# Side-chain recognition between a minibinder and a Holliday junction resolvase

Holliday junction resolvases cut the four-way DNA junctions that form during recombination. The target here was one such enzyme, or possibly a single domain of it, and the site was a helical surface with its neighbouring loops, where charged side chains lay among aromatic and aliphatic ones.

Target sequence: MKLKIEIEGIPPSVNHAYRKRGNGYGMYMTATAREFKEYVHYLAVKAMRKAKWTRLPNDKSFYKMKVYFYFKNRRHPDPNNLLKILIDALEGVVFENDRNIDIETNSSITGENKTLVVFEK

The starting design, a helical minibinder of 64 residues: SIEELKEKLKEILKKYPDRQELMDEVFRFLGENADDSPAFDELSEGSYETIKKDPKSFEKYLNQ

In silico complex, binder last:
């Protein structure tokens, strides 16, 4: 059984997704990162409906998450910095806890920023 | 039914008038109550697009 989530664009880099609070305590998510998470949440619900996907449980298993990053050009962010926001957006939606997720990433330069996420169970 | 889902969404709107919390709770609810119908897909898209604007737009959408 597979779940496919097609995302227009790429996640904001973790370095640009959070800012320190003005009082020096903790962090907050930037508006751009917040909007990305909302978009991904909406897309995930739509995909889960079509695939009849139930949220992956917090158990002892590992579930494969394949991430395909497609970049506009060579000036792309480091792919490793894109995963945090993407994982945060899907946690509590597609899966309960990221500790159960075994991630495989693949990247290429294609001329257009896009992200494909595939879950297998 | 879609009408039952809309009534539940109105309840959520009353509880979470802040746009960001509303978006989160609406899509948490829709994810738990998904069905395989075009009407659900329309509700999901309409909810996303209107909450993205503001909670008043969403309320207006639900009361159509």
């Amino acid at each position: 059984m597979k779940l496919k989530i097609e995302i227009e664009g790429i996640p904001p880099s973790v370095n640009h997704a959070y800012r320190k609070r003005g009082n020096g305590y903790g962090m907050y998510m930037t508006a751009t990162a917040r909007e990305f998470k909302e978009y991904v949440h909406y897309l995930a619900v739509k995909a889960m409906r079509k695939a009849k996907w139930t949220r992956l449980p917090n158990d002892k298993s590992f579930y494969k998450m394949k991430v395909y990053f497609y970049f506009k050009n060579r000036r792309h962010p480091d792919p490793n910095n894109l995963l945090k926001i993407l994982i945060d957006a899907l946690e509590g939606v597609v899966f309960e806890n990221d500790r159960n997720i075994d991630i495989e990433t693949n990247s290429s330069i294609t001329g257009e920023n896009k992200t494909l996420v595939v879950f297998e169970k | 039914s879609i009408e039952e889902l809309k009534e539940k969404l109105k309840e959520i709107l009353k509880k979470y008038p802040d746009r960001q919390e509303l978006m989160d709770e609406v899509f948490r609810f829709l994810g738990e109550n998904a069905d395989d119908s075009p009407a659900f897909d329309e509700l999901s898209e309409g909810s996303y697009e209107t909450i993205k604007k503001d909670p008043k737009s969403f309320e207006k959408y639900l009361n159509q």

Every rise, fall or lack of change described here was estimated by computation rather than measured, as was every structure. Each step made one mutation in the best design so far, and the mutation was carried forward only if it improved on that design.

## The target helix from Tyr42 to Arg49

The first step put leucine in place of Ser44, a residue on the binder's third helix that only grazed the target's Tyr42. Predicted affinity rose, and the mutation was kept. Leu44 lay against target Tyr42, Val45 and Lys46, and its branched, nonpolar shape probably fitted a surface that serine had left uncovered. Elsewhere, binder Asp24 traded its salt bridge with target Arg34 for one with Lys37 and a hydrogen bond to His41, while binder Arg28 gained a backbone hydrogen bond with target Arg55.

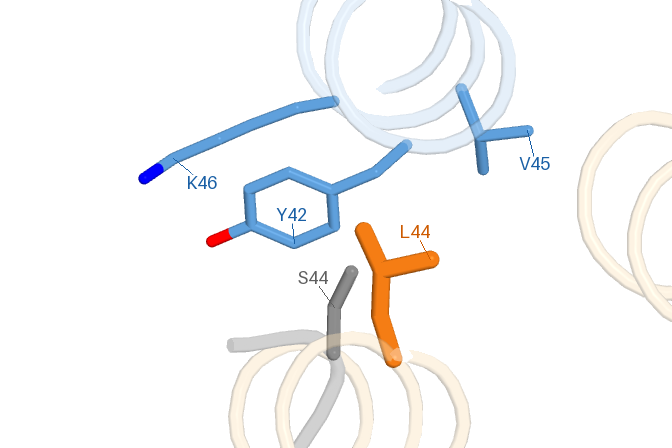
Leucine (orange) in place of binder Ser44 (gray), with target Tyr42, Val45 and Lys46 in blue. Only one of the repeated predictions is pictured each time, with dashes for its possible hydrogen bonds; some don't hold up in repeat predictions, and the text doesn't count them.

On the binder's second helix, alanine was tried in place of Gly31, which had scarcely reached the target's Val45 and Met48. This raised predicted affinity and gave a new best design so far. The added methyl group rested on target Met48, and binder Asp36 exchanged its salt bridge with target Arg49 for a backbone hydrogen bond. Alanine may have both filled a small gap and steadied the helix, as it favors helical structure more than glycine does.

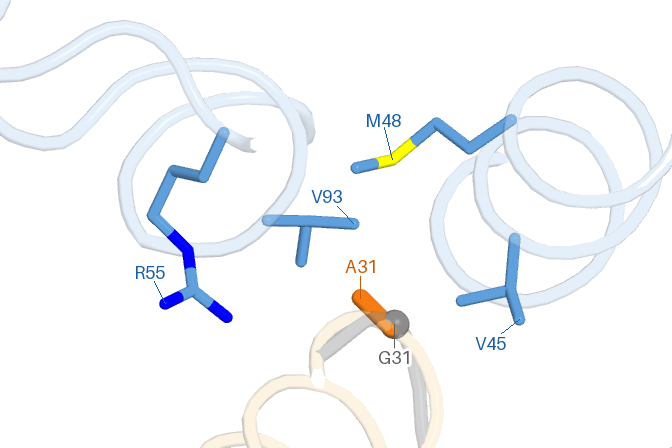
Alanine in place of binder Gly31, near target Val45, Met48, Arg55 and Val93.

Leucine then went in place of the binder's new Ala31, the neighbour of target Met48. Predicted affinity stayed about level, so alanine remained. Leucine reached target Val45 and Arg49 as well as Met48, but binder Arg28 lost its packing and hydrogen bond with target Arg55, and binder Asp24 its salt bridge with target Lys37. The extra bulk seemed to cost about as much as it gained.

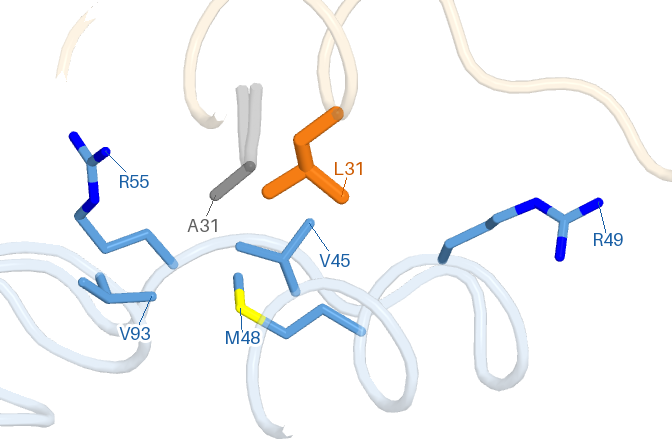
Leucine in place of binder Ala31, among target Val45, Met48, Arg49, Arg55 and Val93.

In the loop following the binder's second helix, methionine was put in place of Asp35, which had shared a backbone hydrogen bond with target Arg49. There was little change in predicted affinity, and the mutation was set aside. Methionine only brushed Arg49, while binder Asp36 switched back from a backbone hydrogen bond to a salt bridge with it. The loop apparently had alternative ways to hold this arginine.

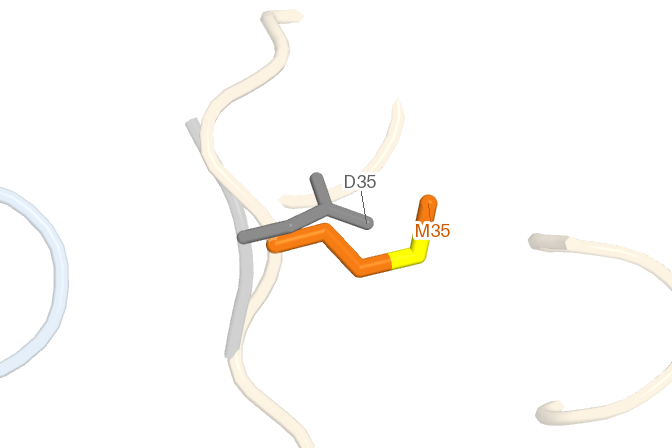
Methionine in place of binder Asp35, with no target residue near enough to be drawn.

## The target loops at Arg55 and Glu96

Arg28, on the binder's second helix, formed a salt bridge with target Glu96 and, despite their like charges, lay against target Arg55, with which it shared a backbone hydrogen bond. With glycine in place of Arg28, predicted affinity fell sharply. The backbone bond survived, but the packing and salt bridge vanished. These presumably outweighed any repulsion between the arginines, and glycine may also have loosened the helix.

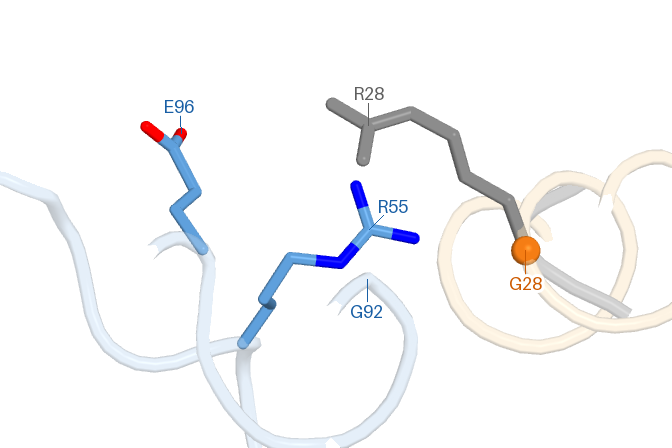
Glycine in place of binder Arg28, beside target Arg55, Gly92 and Glu96.

## The helical face around Tyr42 and its borders

The next mutation was phenylalanine in place of Tyr48, whose ring extended from the binder's third helix to the target's Glu38, Tyr39 and Tyr42. A large fall in predicted affinity followed. Phenylalanine touched the same residues, although binder Phe40 slipped off target Val45. The missing hydroxyl group seemed to matter, but the contacts did not show why.

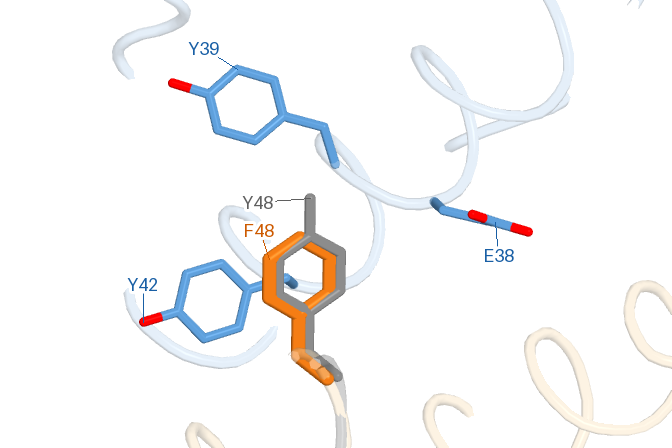
Phenylalanine in place of binder Tyr48, with target Glu38, Tyr39 and Tyr42.

Asparagine was tried in place of Phe27, a residue of the binder's second helix that sat against target His41, Tyr42 and Val45. Predicted affinity fell steeply, and the binder could no longer be placed on the target with confidence. A small polar amide was probably a poor substitute for a broad ring on this largely nonpolar patch.

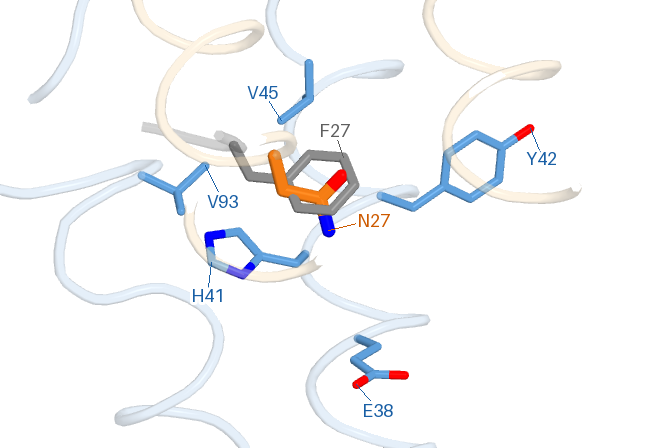
Asparagine in place of binder Phe27, near target Glu38, His41, Tyr42, Val45 and Val93.

On the binder's third helix, Phe40 leaned on the target's Val45 and Arg49. Tyrosine in place of Phe40 lowered predicted affinity. The new ring kept Arg49 but lost Val45, and a backbone hydrogen bond gained between binder Ser37 and target Arg49 did not compensate. Accommodating the polar hydroxyl may have drawn the ring away from the valine.

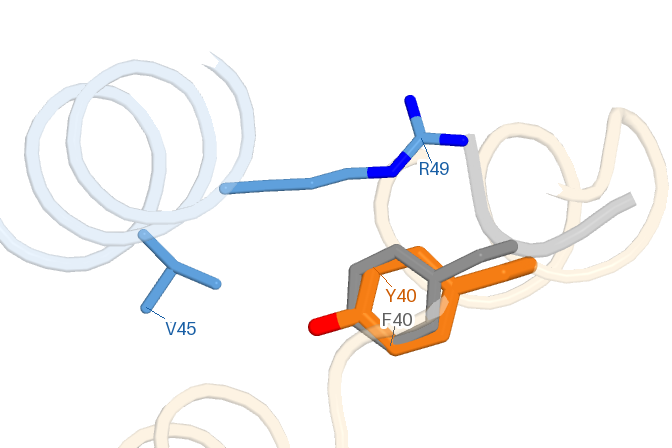
Tyrosine in place of binder Phe40, beside target Val45 and Arg49.

Methionine came next, in place of the binder's Leu44, which had covered target Tyr42, Val45 and Lys46. The fall in predicted affinity was large, and no reliable arrangement of the complex emerged. Since both side chains are nonpolar, shape was the likely difference: methionine is longer, unbranched and more flexible than leucine.

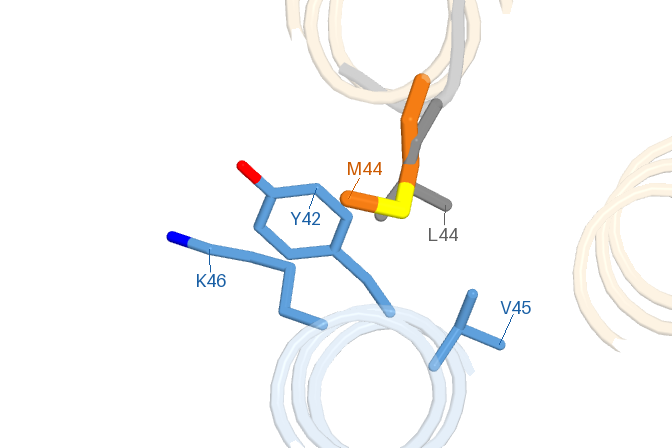
Methionine in place of binder Leu44, with target Tyr42, Val45 and Lys46.

Back in the binder's loop, serine went in place of Asp35, the residue with a backbone hydrogen bond to target Arg49. Predicted affinity hardly moved, and aspartate stayed. Like methionine, serine made only marginal contact with Arg49, and binder Asp36 again took up a salt bridge there. Similar results from such different side chains suggested a tolerant position.

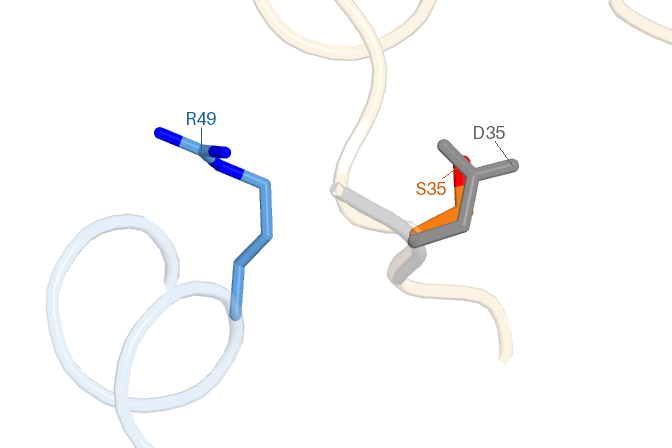
Serine in place of binder Asp35, next to target Arg49.

Alanine in place of Phe27 removed the binder's ring from the target's His41, Tyr42 and Val45. Predicted affinity fell, though less than it had with asparagine. Alanine retained only His41, against which binder Met23 now also settled. The lost packing probably explained the fall, while a methyl group may have been easier to bury here than an amide.

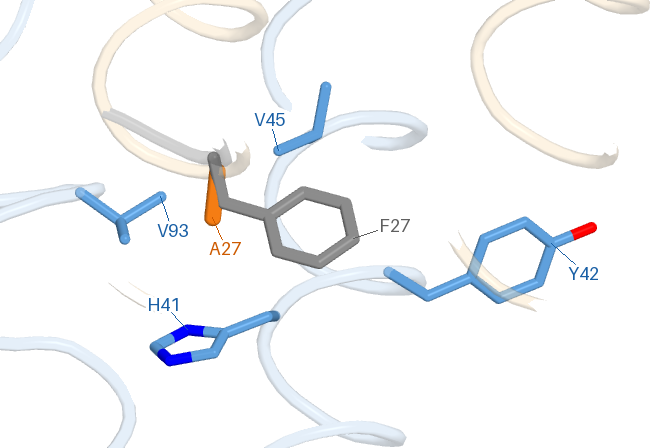
Alanine in place of binder Phe27, with target His41, Tyr42, Val45 and Val93.

## The binder's contact helices and the residues beyond them

On the binder's fourth helix, leucine was put in place of Phe58, which had no consistent contact with the target. Predicted affinity rose, and Leu58 joined Leu44 and Ala31 in the best design so far. Leucine made no lasting contact either. However, binder Glu45 gained a hydrogen bond to target Tyr42 and a salt bridge with Lys46, and binder Ala31 reached target Val93, while binder Phe27 lost target Val45. The effect was presumably indirect, perhaps through the way the binder's helices sat together.

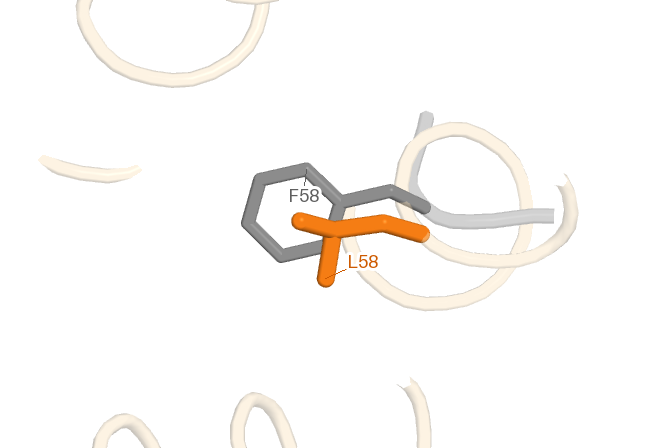
Leucine in place of binder Phe58, with no target residue close enough to appear.

Glutamine was then tried in place of Arg28, the binder's link to target Arg55 and Glu96. Predicted affinity dropped a long way. Glutamine kept the backbone hydrogen bond with Arg55 and touched target Gly92, but lacked the packing on Arg55 and the salt bridge. Because glutamine suits helices well, this pointed to arginine's charge and reach as what both replacements had been missing.

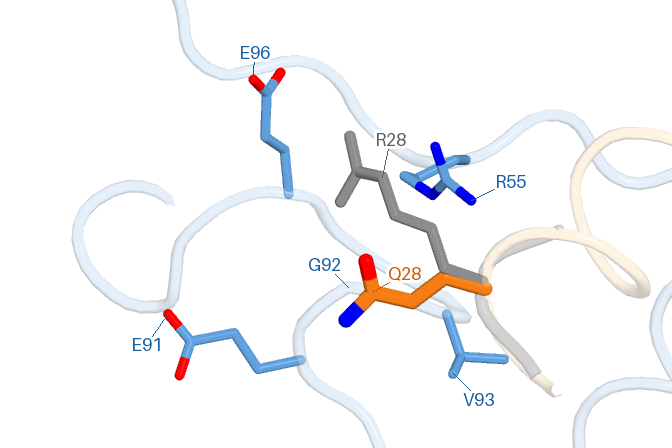
Glutamine in place of binder Arg28, among target Arg55, Glu91, Gly92, Val93 and Glu96.

Leucine in place of Ala31 was tried again, now in the binder carrying Leu58, where the alanine touched target Met48 and Val93. This time predicted affinity fell. As before, leucine spread over target Val45, Met48 and Arg49 at the expense of binder Arg28's hold on target Arg55 and binder Asp24's on target Lys37. It now also gave up the Val93 contact, which may have tipped an even trade into a loss.

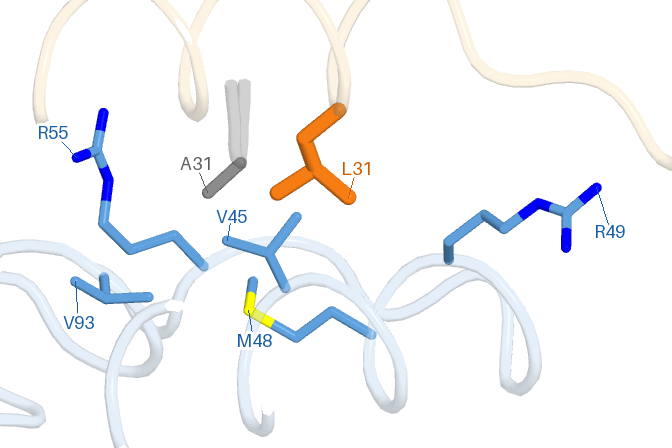
Leucine in place of binder Ala31, shown with target Val45, Met48, Arg49, Arg55 and Val93.

Another step put glutamate in place of the binder's Tyr48, which lay on target Glu38, Tyr39 and Tyr42. Predicted affinity fell heavily, leaving the binder's position uncertain. Glutamate offered no ring to the target's tyrosines and would have brought negative charge close to Glu38, either of which could have contributed.

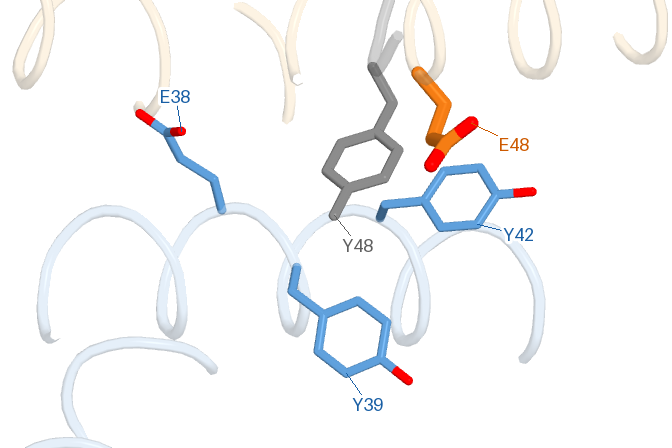
Glutamate in place of binder Tyr48, near target Glu38, Tyr39 and Tyr42.

Leu30, on the binder's second helix, made only glancing contact with target Val45. With alanine in place of Leu30, predicted affinity fell markedly. Alanine formed a backbone hydrogen bond with target Arg49, and binder Phe27 and Ala31 closed onto target Val45, but binder Arg19, Asp24 and Arg28 lost interactions with target Arg34, Lys37 and Arg55, respectively. Such scattered changes suggested that leucine had helped to position the whole helix.

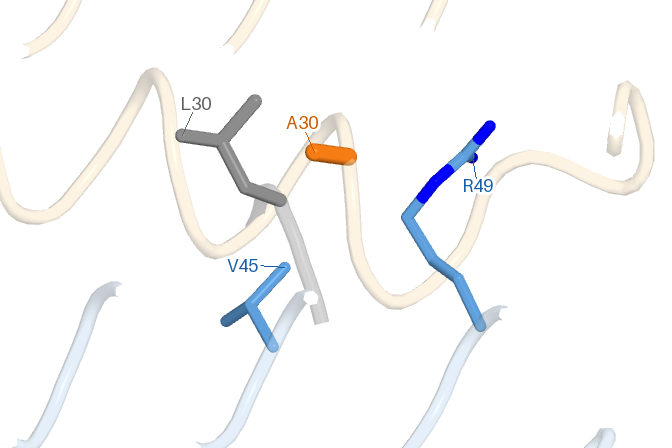
Alanine in place of binder Leu30, beside target Val45 and Arg49.

Tyrosine went in place of the binder's Phe27, whose ring at this stage met target His41 and Tyr42. The result was a fall in predicted affinity. Tyrosine kept the same partners, but the salt bridge between binder Glu45 and target Lys46 was lost. Together with asparagine and alanine, it implied that this position preferred a large side chain with no polar group.

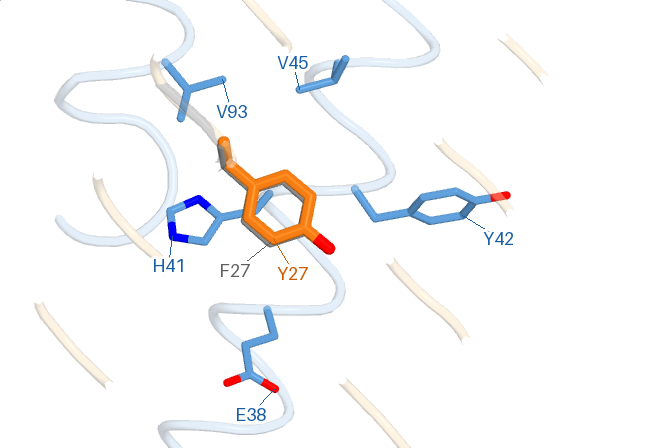
Tyrosine in place of binder Phe27, among target Glu38, His41, Tyr42, Val45 and Val93.

Leucine in place of Tyr48 set an aliphatic side chain where the binder's ring had met target Glu38, Tyr39 and Tyr42. Predicted affinity fell far below that of the best design so far, and the model gave no dependable binding geometry. With phenylalanine and glutamate also faring badly, the position appeared to need the ring and the hydroxyl together.

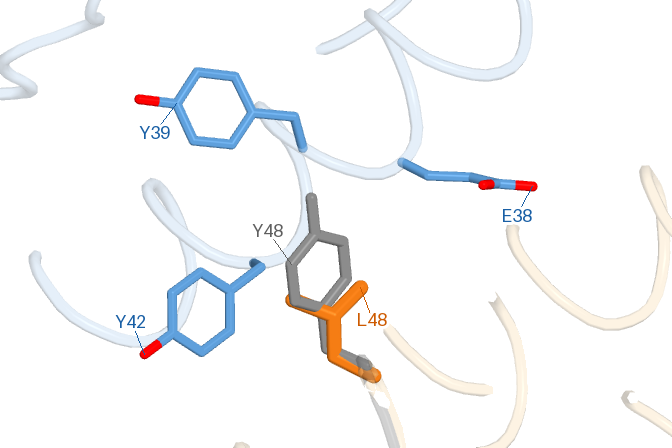
Leucine in place of binder Tyr48, beside target Glu38, Tyr39 and Tyr42.

## The patch at target Lys37 and His41

On the binder's second helix, alanine was put in place of Asp24, which had a salt bridge with target Lys37 and a hydrogen bond to His41. Predicted affinity rose, and the mutation was retained. Alanine only skimmed target His41 and Val93, but binder Gln20 now hydrogen-bonded to Lys37, binder Phe27 regained target Val45, and binder Arg28 bonded to the backbone of target Gly92. Binder Ala31 and Phe40 lost their packing on target Val93 and Val45, respectively. Aspartate's polar bonds may not have repaid the cost of stripping water from its charge, and alanine is also the better helix former.

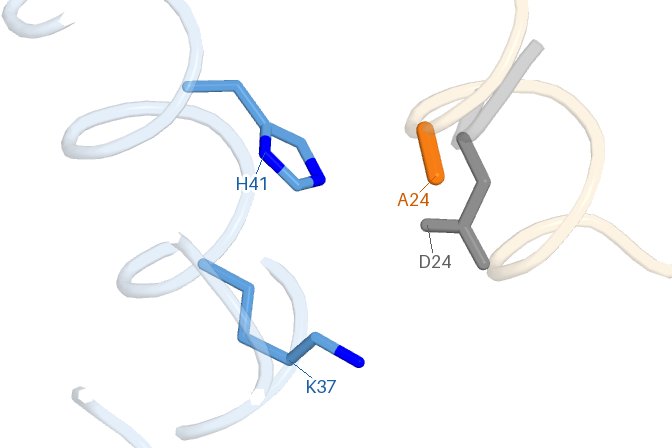
Alanine in place of binder Asp24, with target Lys37 and His41.

## The interface as a whole

That step produced the best design overall, which differed from the start by Ala24, Ala31, Leu44 and Leu58. Its predicted affinity was far higher than that of the starting design, and its interface was modelled with confidence.

Final sequence: SIEELKEKLKEILKKYPDRQELMAEVFRFLAENADDSPAFDELLEGSYETIKKDPKSLEKYLNQ

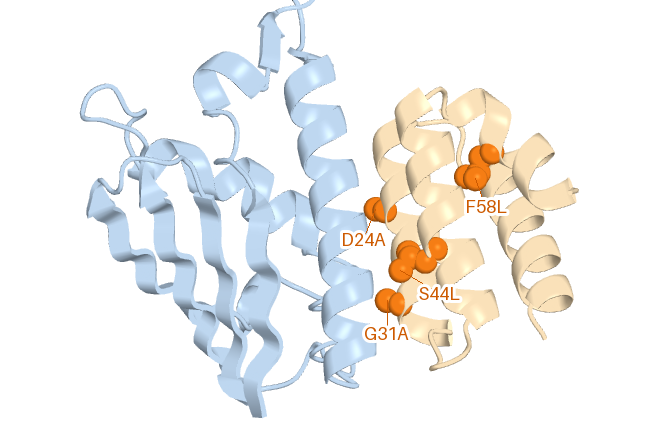
The whole final complex, with the target in pale blue, the binder in pale orange and the side chains that differ from the start as orange spheres.

The predictions favored a binder that covered the target helix from Glu38 to Arg49 with closely fitted side chains. In the binder, this meant phenylalanine at 27 against target His41, Tyr42 and Val45, leucine at 44 against target Tyr42, Val45 and Lys46, tyrosine at 48 against target Tyr39 and Tyr42, and phenylalanine at 40 against target Arg49. Even close relatives, such as tyrosine at 27 or 40, methionine at 44 and phenylalanine at 48, lowered predicted affinity.

Around that centre, the predictions favored arginine at binder position 28, long enough to lie along target Arg55 and charged to pair with Glu96. Binder Arg19, Glu32, Asp41 and Glu45 formed salt bridges with target Glu38, Arg55, Arg49 and Lys46, respectively, although no mutation tested their worth. Alanine was preferred at binder positions 24 and 31, and leucine at 30 and 58, where it probably acted through the binder's own fold, while position 35 tolerated both replacements tried. The changes to avoid, by these predictions, were small or polar residues at binder position 27, any of the tested substitutes for tyrosine at 48, loss of the arginine at 28, added bulk at 31, and trimming a residue such as Leu30 merely because it made little contact with the target.